The target is a PqqD family protein from Bacillota, possibly one domain of a longer chain.

Target sequence: MKVKKDFVARKVGDSDIVVATGKAVKHFNGYITLNETGRFLWDLLGRDVAETELVDKMLEEYDVERETAERDVKNFLNVLAENGILEK

Starting binder, a minibinder of 92 residues and the first template: MKKKSEETELALALLLAMQKFLKYFLDFEDDKKNKKLSKEIKKEIFNAFIKIIEEFLKKFGGDEYKNSKPVSDFIEIVKEQFEKVFDIDFDQ

Here is the predicted structure of the unmutated complex.
């Protein structure tokens, strides 16, 4: 799975946000705020990756338990999928 | 800092408004009975909107507010959206 090319992460002041570009502008109005881990996962989803790889990368980067990383990754992917941002 | 946060909040609100304008503009052009504007006219419309927004922000909080990073970030994002939606290059 990866993020669609019609969605980009950008800064507004000190906030990281996801916005639509191109034709996705017709179907997505708004922005999604990314926290630090959300931006980390977003950058990894720039290429086709498995959910388990995202969890493994979280465990390498952060001092967190596997159960916490799995929940955070699943929740993040659900938000992206609900907004039509994932390609898989 | 409150001033930085206030500027960011306003920039995000303006971004939402511009995204709705862009969606309605696309819907207008997709209606076959409506005339499509040239890329040059679309650039002029965008620049006019940005000029109006910049004058509003200047009157609200002076040049420092108008030239703040959140406002600059907002302008860059909506310019990119406009470019990609209409296949325009503002630098040409």

The structures described here, like the changes in binding, are what a computational model predicts; none of them was observed in an experiment.

The first variant carried I77E. I77 sits on the binder's helix 4, where it packed against the target's R10. The replacement put a negative charge in place of a greasy side chain, beside a positively charged partner. It was predicted to diminish binding severely, so the template stayed as it was. E77 did form a salt bridge with the target's R10, and the binder's Q19 shifted its hydrogen bond from the backbone of G30 to that of A20. Contacts from the binder's T8 to V12 and from its V85 to V25 were lost. The new charge pair evidently did not compensate; a likely reason is that the hydrophobic surface of isoleucine was worth more here than another charge.

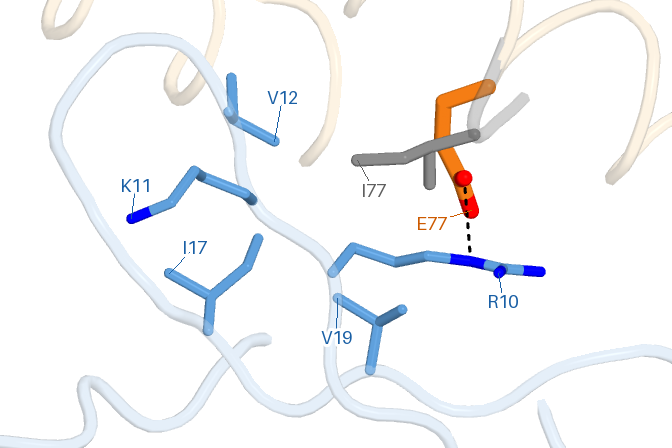
I77E on the binder, shown with the target's R10, K11, V12, I17 and V19; the old side chain is gray, the new one orange and the target's residues blue. Dashes in these pictures mark polar contacts in a single prediction; a bond that most other predictions lack is treated as absent in the text.

Next came Q81L, also on helix 4. In the template, the side chain of Q81 made a hydrogen bond to the backbone of the target's A20. Leucine is similar in size but cannot form hydrogen bonds through its side chain. This variant came out behind in the prediction, and the template was kept. L81 packed against the target's T21 instead, while the bond to A20 disappeared. The loss of that polar link probably outweighed the added greasy contact.

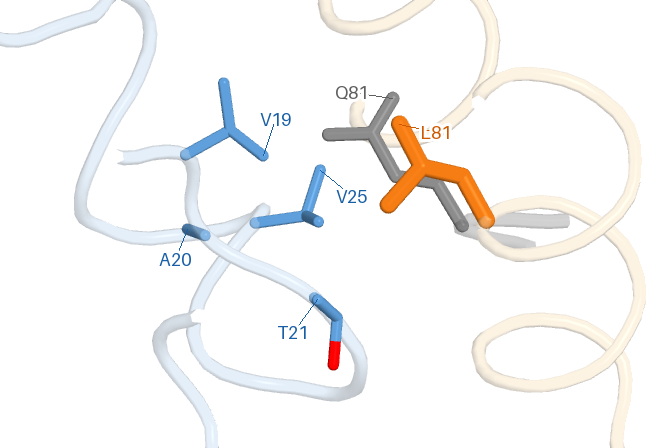
Q81L on the binder, with the target's V19, A20, T21 and V25.

The third variant combined L16V + K23R + D73Y. On helix 1, L16 packed against the target's G30 and Y31, and K23 against K26 and N29. On helix 4, D73 touched K11 and V12 and made a hydrogen bond to the backbone of G13. The combination was expected to hurt binding badly, and the template did not change. The model could not place this binder on the target with confidence, so there are no new contacts to interpret. Tyrosine lacks aspartate's negative charge, which may have mattered beside K11, but the three replacements cannot be separated.

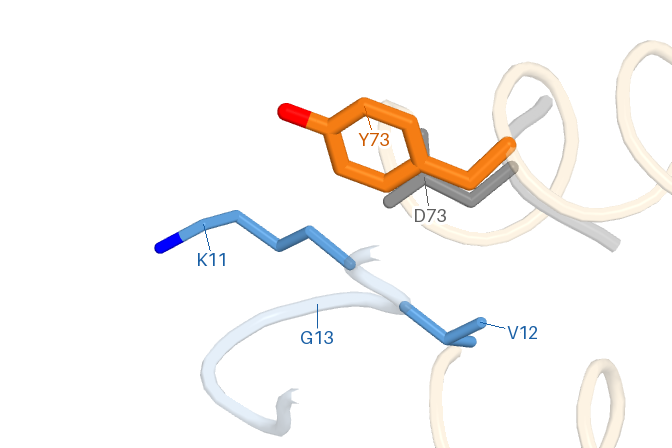
D73Y on the binder, with the target's K11, V12 and G13.

Q19M + K69V + K84M followed. Q19, on helix 1, made its side-chain hydrogen bond to the backbone of the target's G30. K69, on helix 4, lay only at the edge of K11 and G13. K84, further along helix 4, packed against T21 but held its positive charge close to that of R10. The predicted effect was neutral, and the template was not replaced. M19 packed against the target's V25 and N29, M84 kept the contact with T21, and V69 made no lasting contact. Elsewhere, the binder's L26 gained V25, while its T8 lost V12 and its V85 lost V25. Hydrophobic packing by M19 may have made up for the lost hydrogen bond, though the other two changes could hide a gain or a loss.

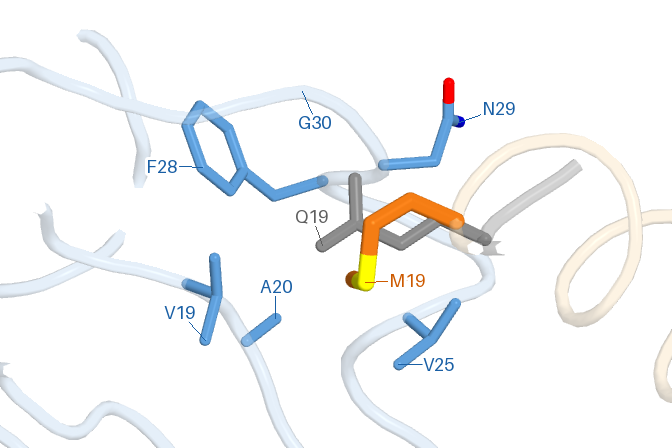
Q19M on the binder, with the target's V19, A20, V25, F28, N29 and G30.

The next variant, D30N + E80Y + K84N, removed three charges. D30, on helix 1, formed a salt bridge with the target's K26, and E80, on helix 4, formed one with R10. K84 was still the lysine described above, close to R10 and packed on T21. Binding was predicted to be essentially unchanged, so the same template went forward. N30 made only marginal contact with K26, and N84 only grazed T21 and G22, but Y80 packed against V8 and T21. The broad aromatic side chain may have offset some of the lost charge pairing; the combination does not show how much each position contributed.

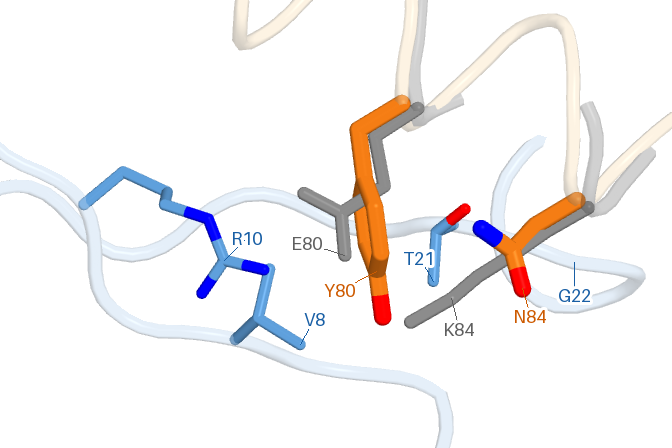
E80Y and K84N on the binder, with the target's V8, R10, T21 and G22.

In L15Y + L26Q + P70L, two replacements fell on helix 1 and one on helix 4. L15 made slight contact with the target's I17 and V19, L26 packed against K26, and P70 packed against G13. Together they were predicted to destabilize the complex greatly, and the template remained in place. Again the model settled on no reliable arrangement, so the contacts cannot say which replacement did the damage. Putting polar glutamine where leucine had packed is one plausible cost.

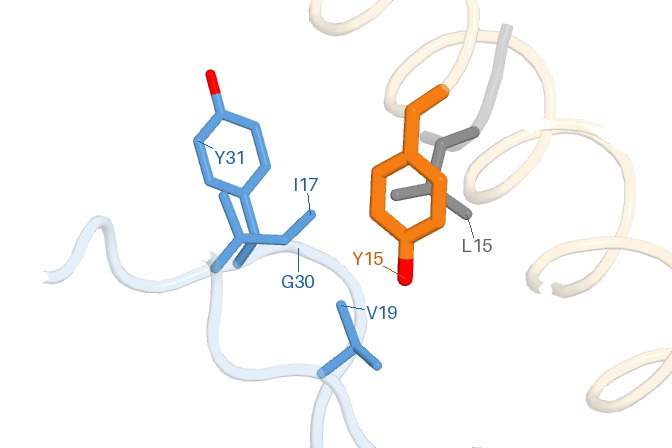
L15Y on the binder, with the target's I17, V19, G30 and Y31.

Q19K then tested position 19 alone. The template's glutamine had its hydrogen bond to the backbone of the target's G30; lysine is longer and positively charged. The predicted effect was negative, and Q19 was retained. K19 made a hydrogen bond to the backbone of A20 and packed against V25 and N29, so it was hardly idle. However, the binder's L16 lost its contacts with G30 and Y31, and T8 lost V12. The likeliest reading is that lysine's own contacts came at the expense of its neighbours' packing.

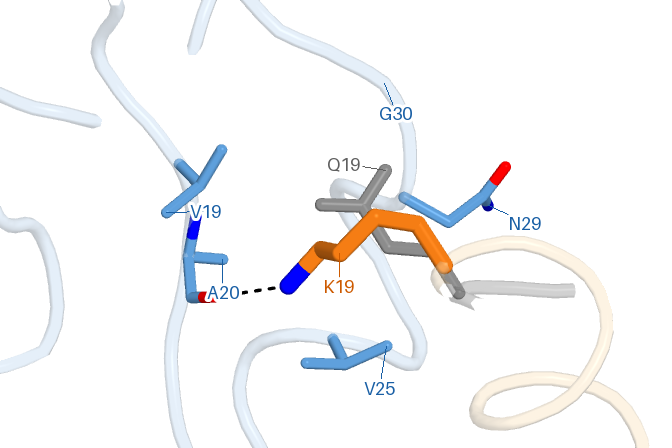
Q19K on the binder, with the target's V19, A20, V25, N29 and G30.

K23D + K69R + Q81M changed one residue on helix 1 and two on helix 4. K23 packed against the target's K26 and N29, K69 sat at the margin near K11 and G13, and Q81 held the backbone of A20. The variant fell far behind in the prediction, leaving the template untouched. D23 and M81 made only weak contacts, R69 made none that lasted, and the binder's V85 lost V25. Methionine, like leucine before it, could not replace glutamine's side-chain hydrogen bond, which probably contributed to the loss, but the share due to each replacement is unknown.

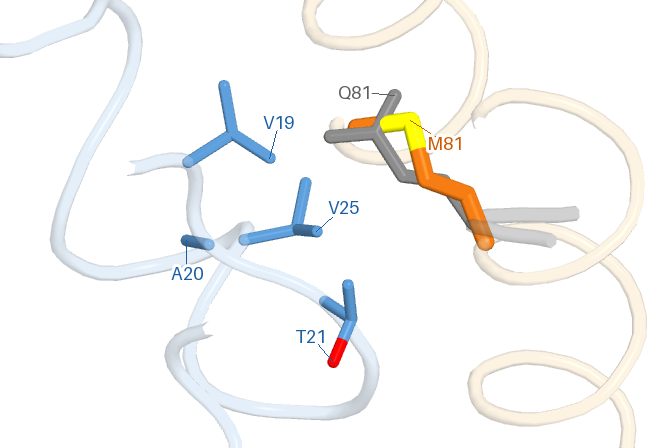
Q81M on the binder, with the target's V19, A20, T21 and V25.

K84T was made on its own. The lysine packed against the target's T21 while its charge sat near that of R10; threonine is shorter, uncharged and still polar. This replacement was predicted to boost binding, and the variant became the new template. T84 kept the contact with T21 and added a hydrogen bond to the backbone of G22, while the binder's E80 now also packed against T21. Removing the like charge and gaining a polar link probably both helped. Methionine and asparagine had also removed the charge, without an overall gain in their combinations, and neither showed this bond.

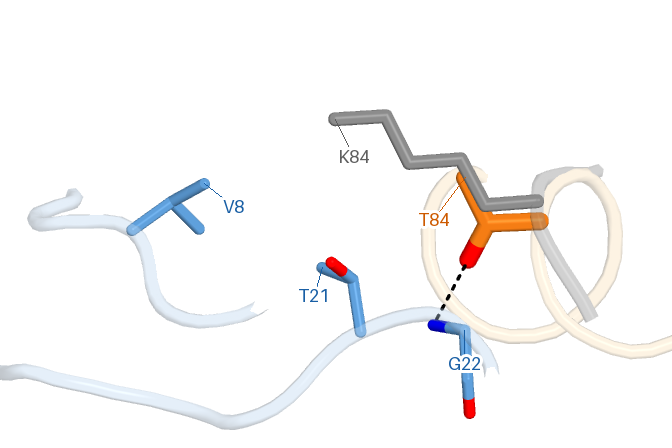
K84T on the binder, with the target's V8, T21 and G22.

With T84 in place, T8L addressed the start of helix 1. T8 packed against the target's V12, so a larger greasy side chain might seem a natural fit. It was nevertheless predicted to weaken binding, and the template kept T8. L8 still packed against V12, but the binder's K69 lost a hydrogen bond to the backbone of G13. The direct contact at position 8 does not explain the decline; the lost bond may be part of it.

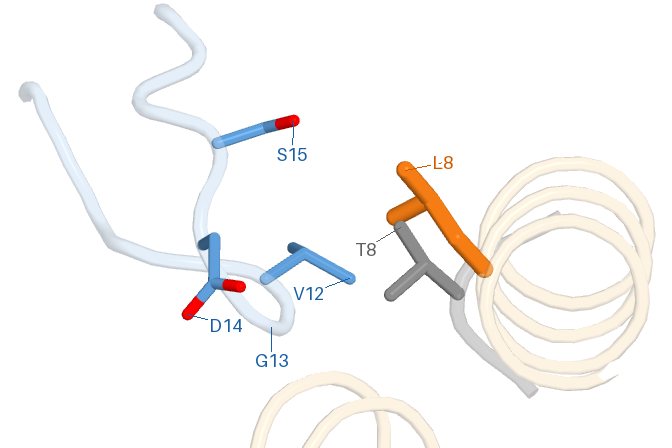
T8L on the binder, with the target's V12, G13, D14 and S15.

E80Y returned, this time alone. In the current template, E80 joined a salt bridge with the target's R10 to packing against T21. The variant was predicted to bind about as well as the template, which was kept. Y80 held on to T21 but gave up the salt bridge. Aromatic packing may roughly balance the lost charge pair, in line with the earlier combination.

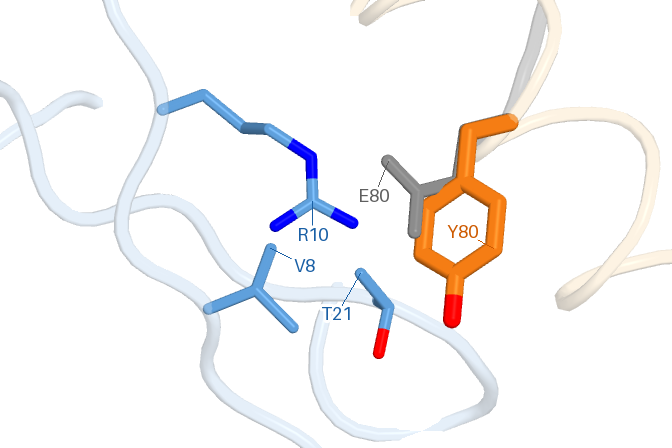
E80Y on the binder, with the target's V8, R10 and T21.

K4E + L26M + P70A came next. K4, in a loop before helix 1, only brushed the target's S15, Y31 and T33; L26 packed against K26, and P70 against G13. No meaningful change was predicted, and the template stood. M26 packed against both V25 and K26, A70 made weaker contact with V12 and G13, and E4 had no lasting contact. Methionine is close to leucine in size and greasiness, which may be why it was tolerated.

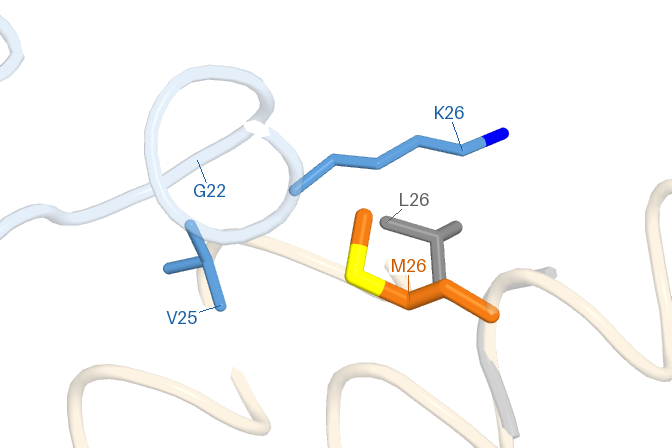
L26M on the binder, with the target's G22, V25 and K26.

T8E + K33P + V85A followed. T8 packed against the target's V12, K33 lay in a loop without a steady contact, and V85, on helix 4, packed against G22 and V25. The combination came out ahead in the prediction and became the template. E8 kept V12 and added hydrogen bonds to S15 and to the backbone of D14, despite lying close to D14's like charge. P33 still touched nothing steadily, and A85 made only light contact with G22 and K23. The new polar links probably helped, but no variant separates E8 from its two companions.

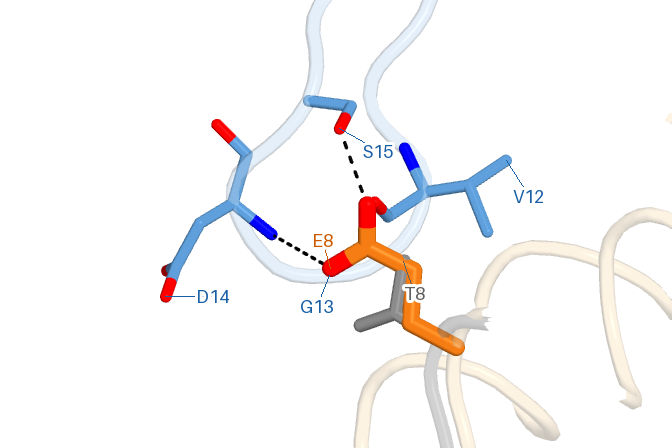
T8E on the binder, with the target's V12, G13, D14 and S15.

L26A was built on this updated template, in which L26 packed against both V25 and K26 of the target. Alanine removes most of the side chain. The variant was predicted to bind less well, and L26 stayed. A26 kept K26 but lost V25, and the binder's D27 lost its salt bridge with K26. The smaller side chain probably left too little greasy surface.

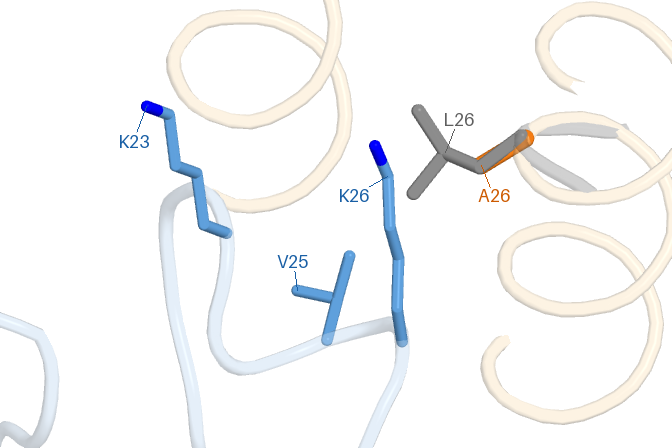
L26A on the binder, with the target's K23, V25 and K26.

L26F went the other way, replacing the same leucine with a bulkier aromatic residue. It too was expected to hurt binding, so the template did not move. F26 still packed against V25 and K26, but the binder's K23 lost its contact with K26, and D27 again lost its salt bridge. The extra bulk may have disturbed these neighbours.

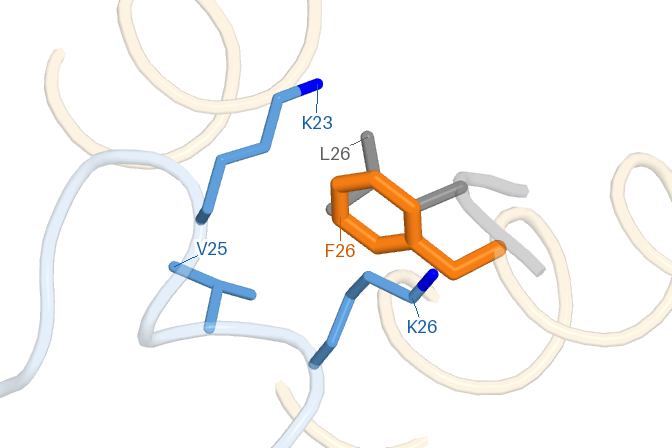
L26F on the binder, with the target's K23, V25 and K26.

P70A, already seen in a combination, was then made alone. P70 packed against the target's G13. The prediction barely distinguished the variant from the template, which was retained. A70 made only light contact with V12 and G13, so the proline's packing there appears to contribute little.

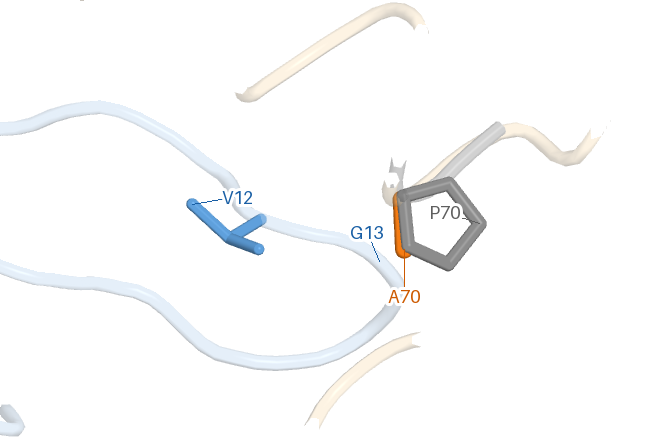
P70A on the binder, with the target's V12 and G13.

The best design overall was therefore the template carrying K84T + T8E + K33P + V85A, predicted to bind far better than the starting binder.

Final binder: MKKKSEEEELALALLLAMQKFLKYFLDFEDDKPNKKLSKEIKKEIFNAFIKIIEEFLKKFGGDEYKNSKPVSDFIEIVKEQFETAFDIDFDQ

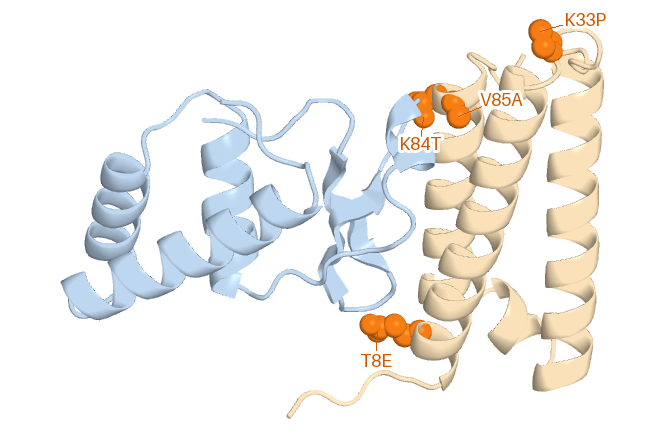
The whole final complex, with the target pale blue, the binder pale orange and the side chains that differ from the start as orange spheres.

For this target, the predictions favor a binder that lays two helices across its surface and matches greasy and polar patches separately. On helix 1, L12, L16, L22 and L26 supply hydrophobic packing around the target's V12, I17, V25 and Y31. Position 26 favors a medium-sized greasy side chain: alanine and phenylalanine both fell behind, while methionine held level in a combination. On helix 4, I77 should stay hydrophobic even though it faces R10.

Polar side chains matter where they reach the target's backbone. Q81 is the clearest case, since leucine alone was predicted to be worse and methionine appeared in a much weaker combination. T84 suits its place near G22, where a short, uncharged, polar residue is favored over lysine. At position 19, glutamine is preferred to lysine, while methionine may be tolerated. Glutamate at position 8 looks promising beside S15 and the backbone of D14, with the caution that it arrived with two other changes; leucine there was unfavorable.

Charge needs equal care. D27 and D30 suit the positive K26, though D30's own contribution was never isolated. E80 pairs with R10, yet tyrosine served about as well, and P70 can become alanine at little predicted cost. What the predictions advise against is a positive charge near R10 at position 84, a charge in place of I77, and giving up Q81's backbone hydrogen bond for greasy contact.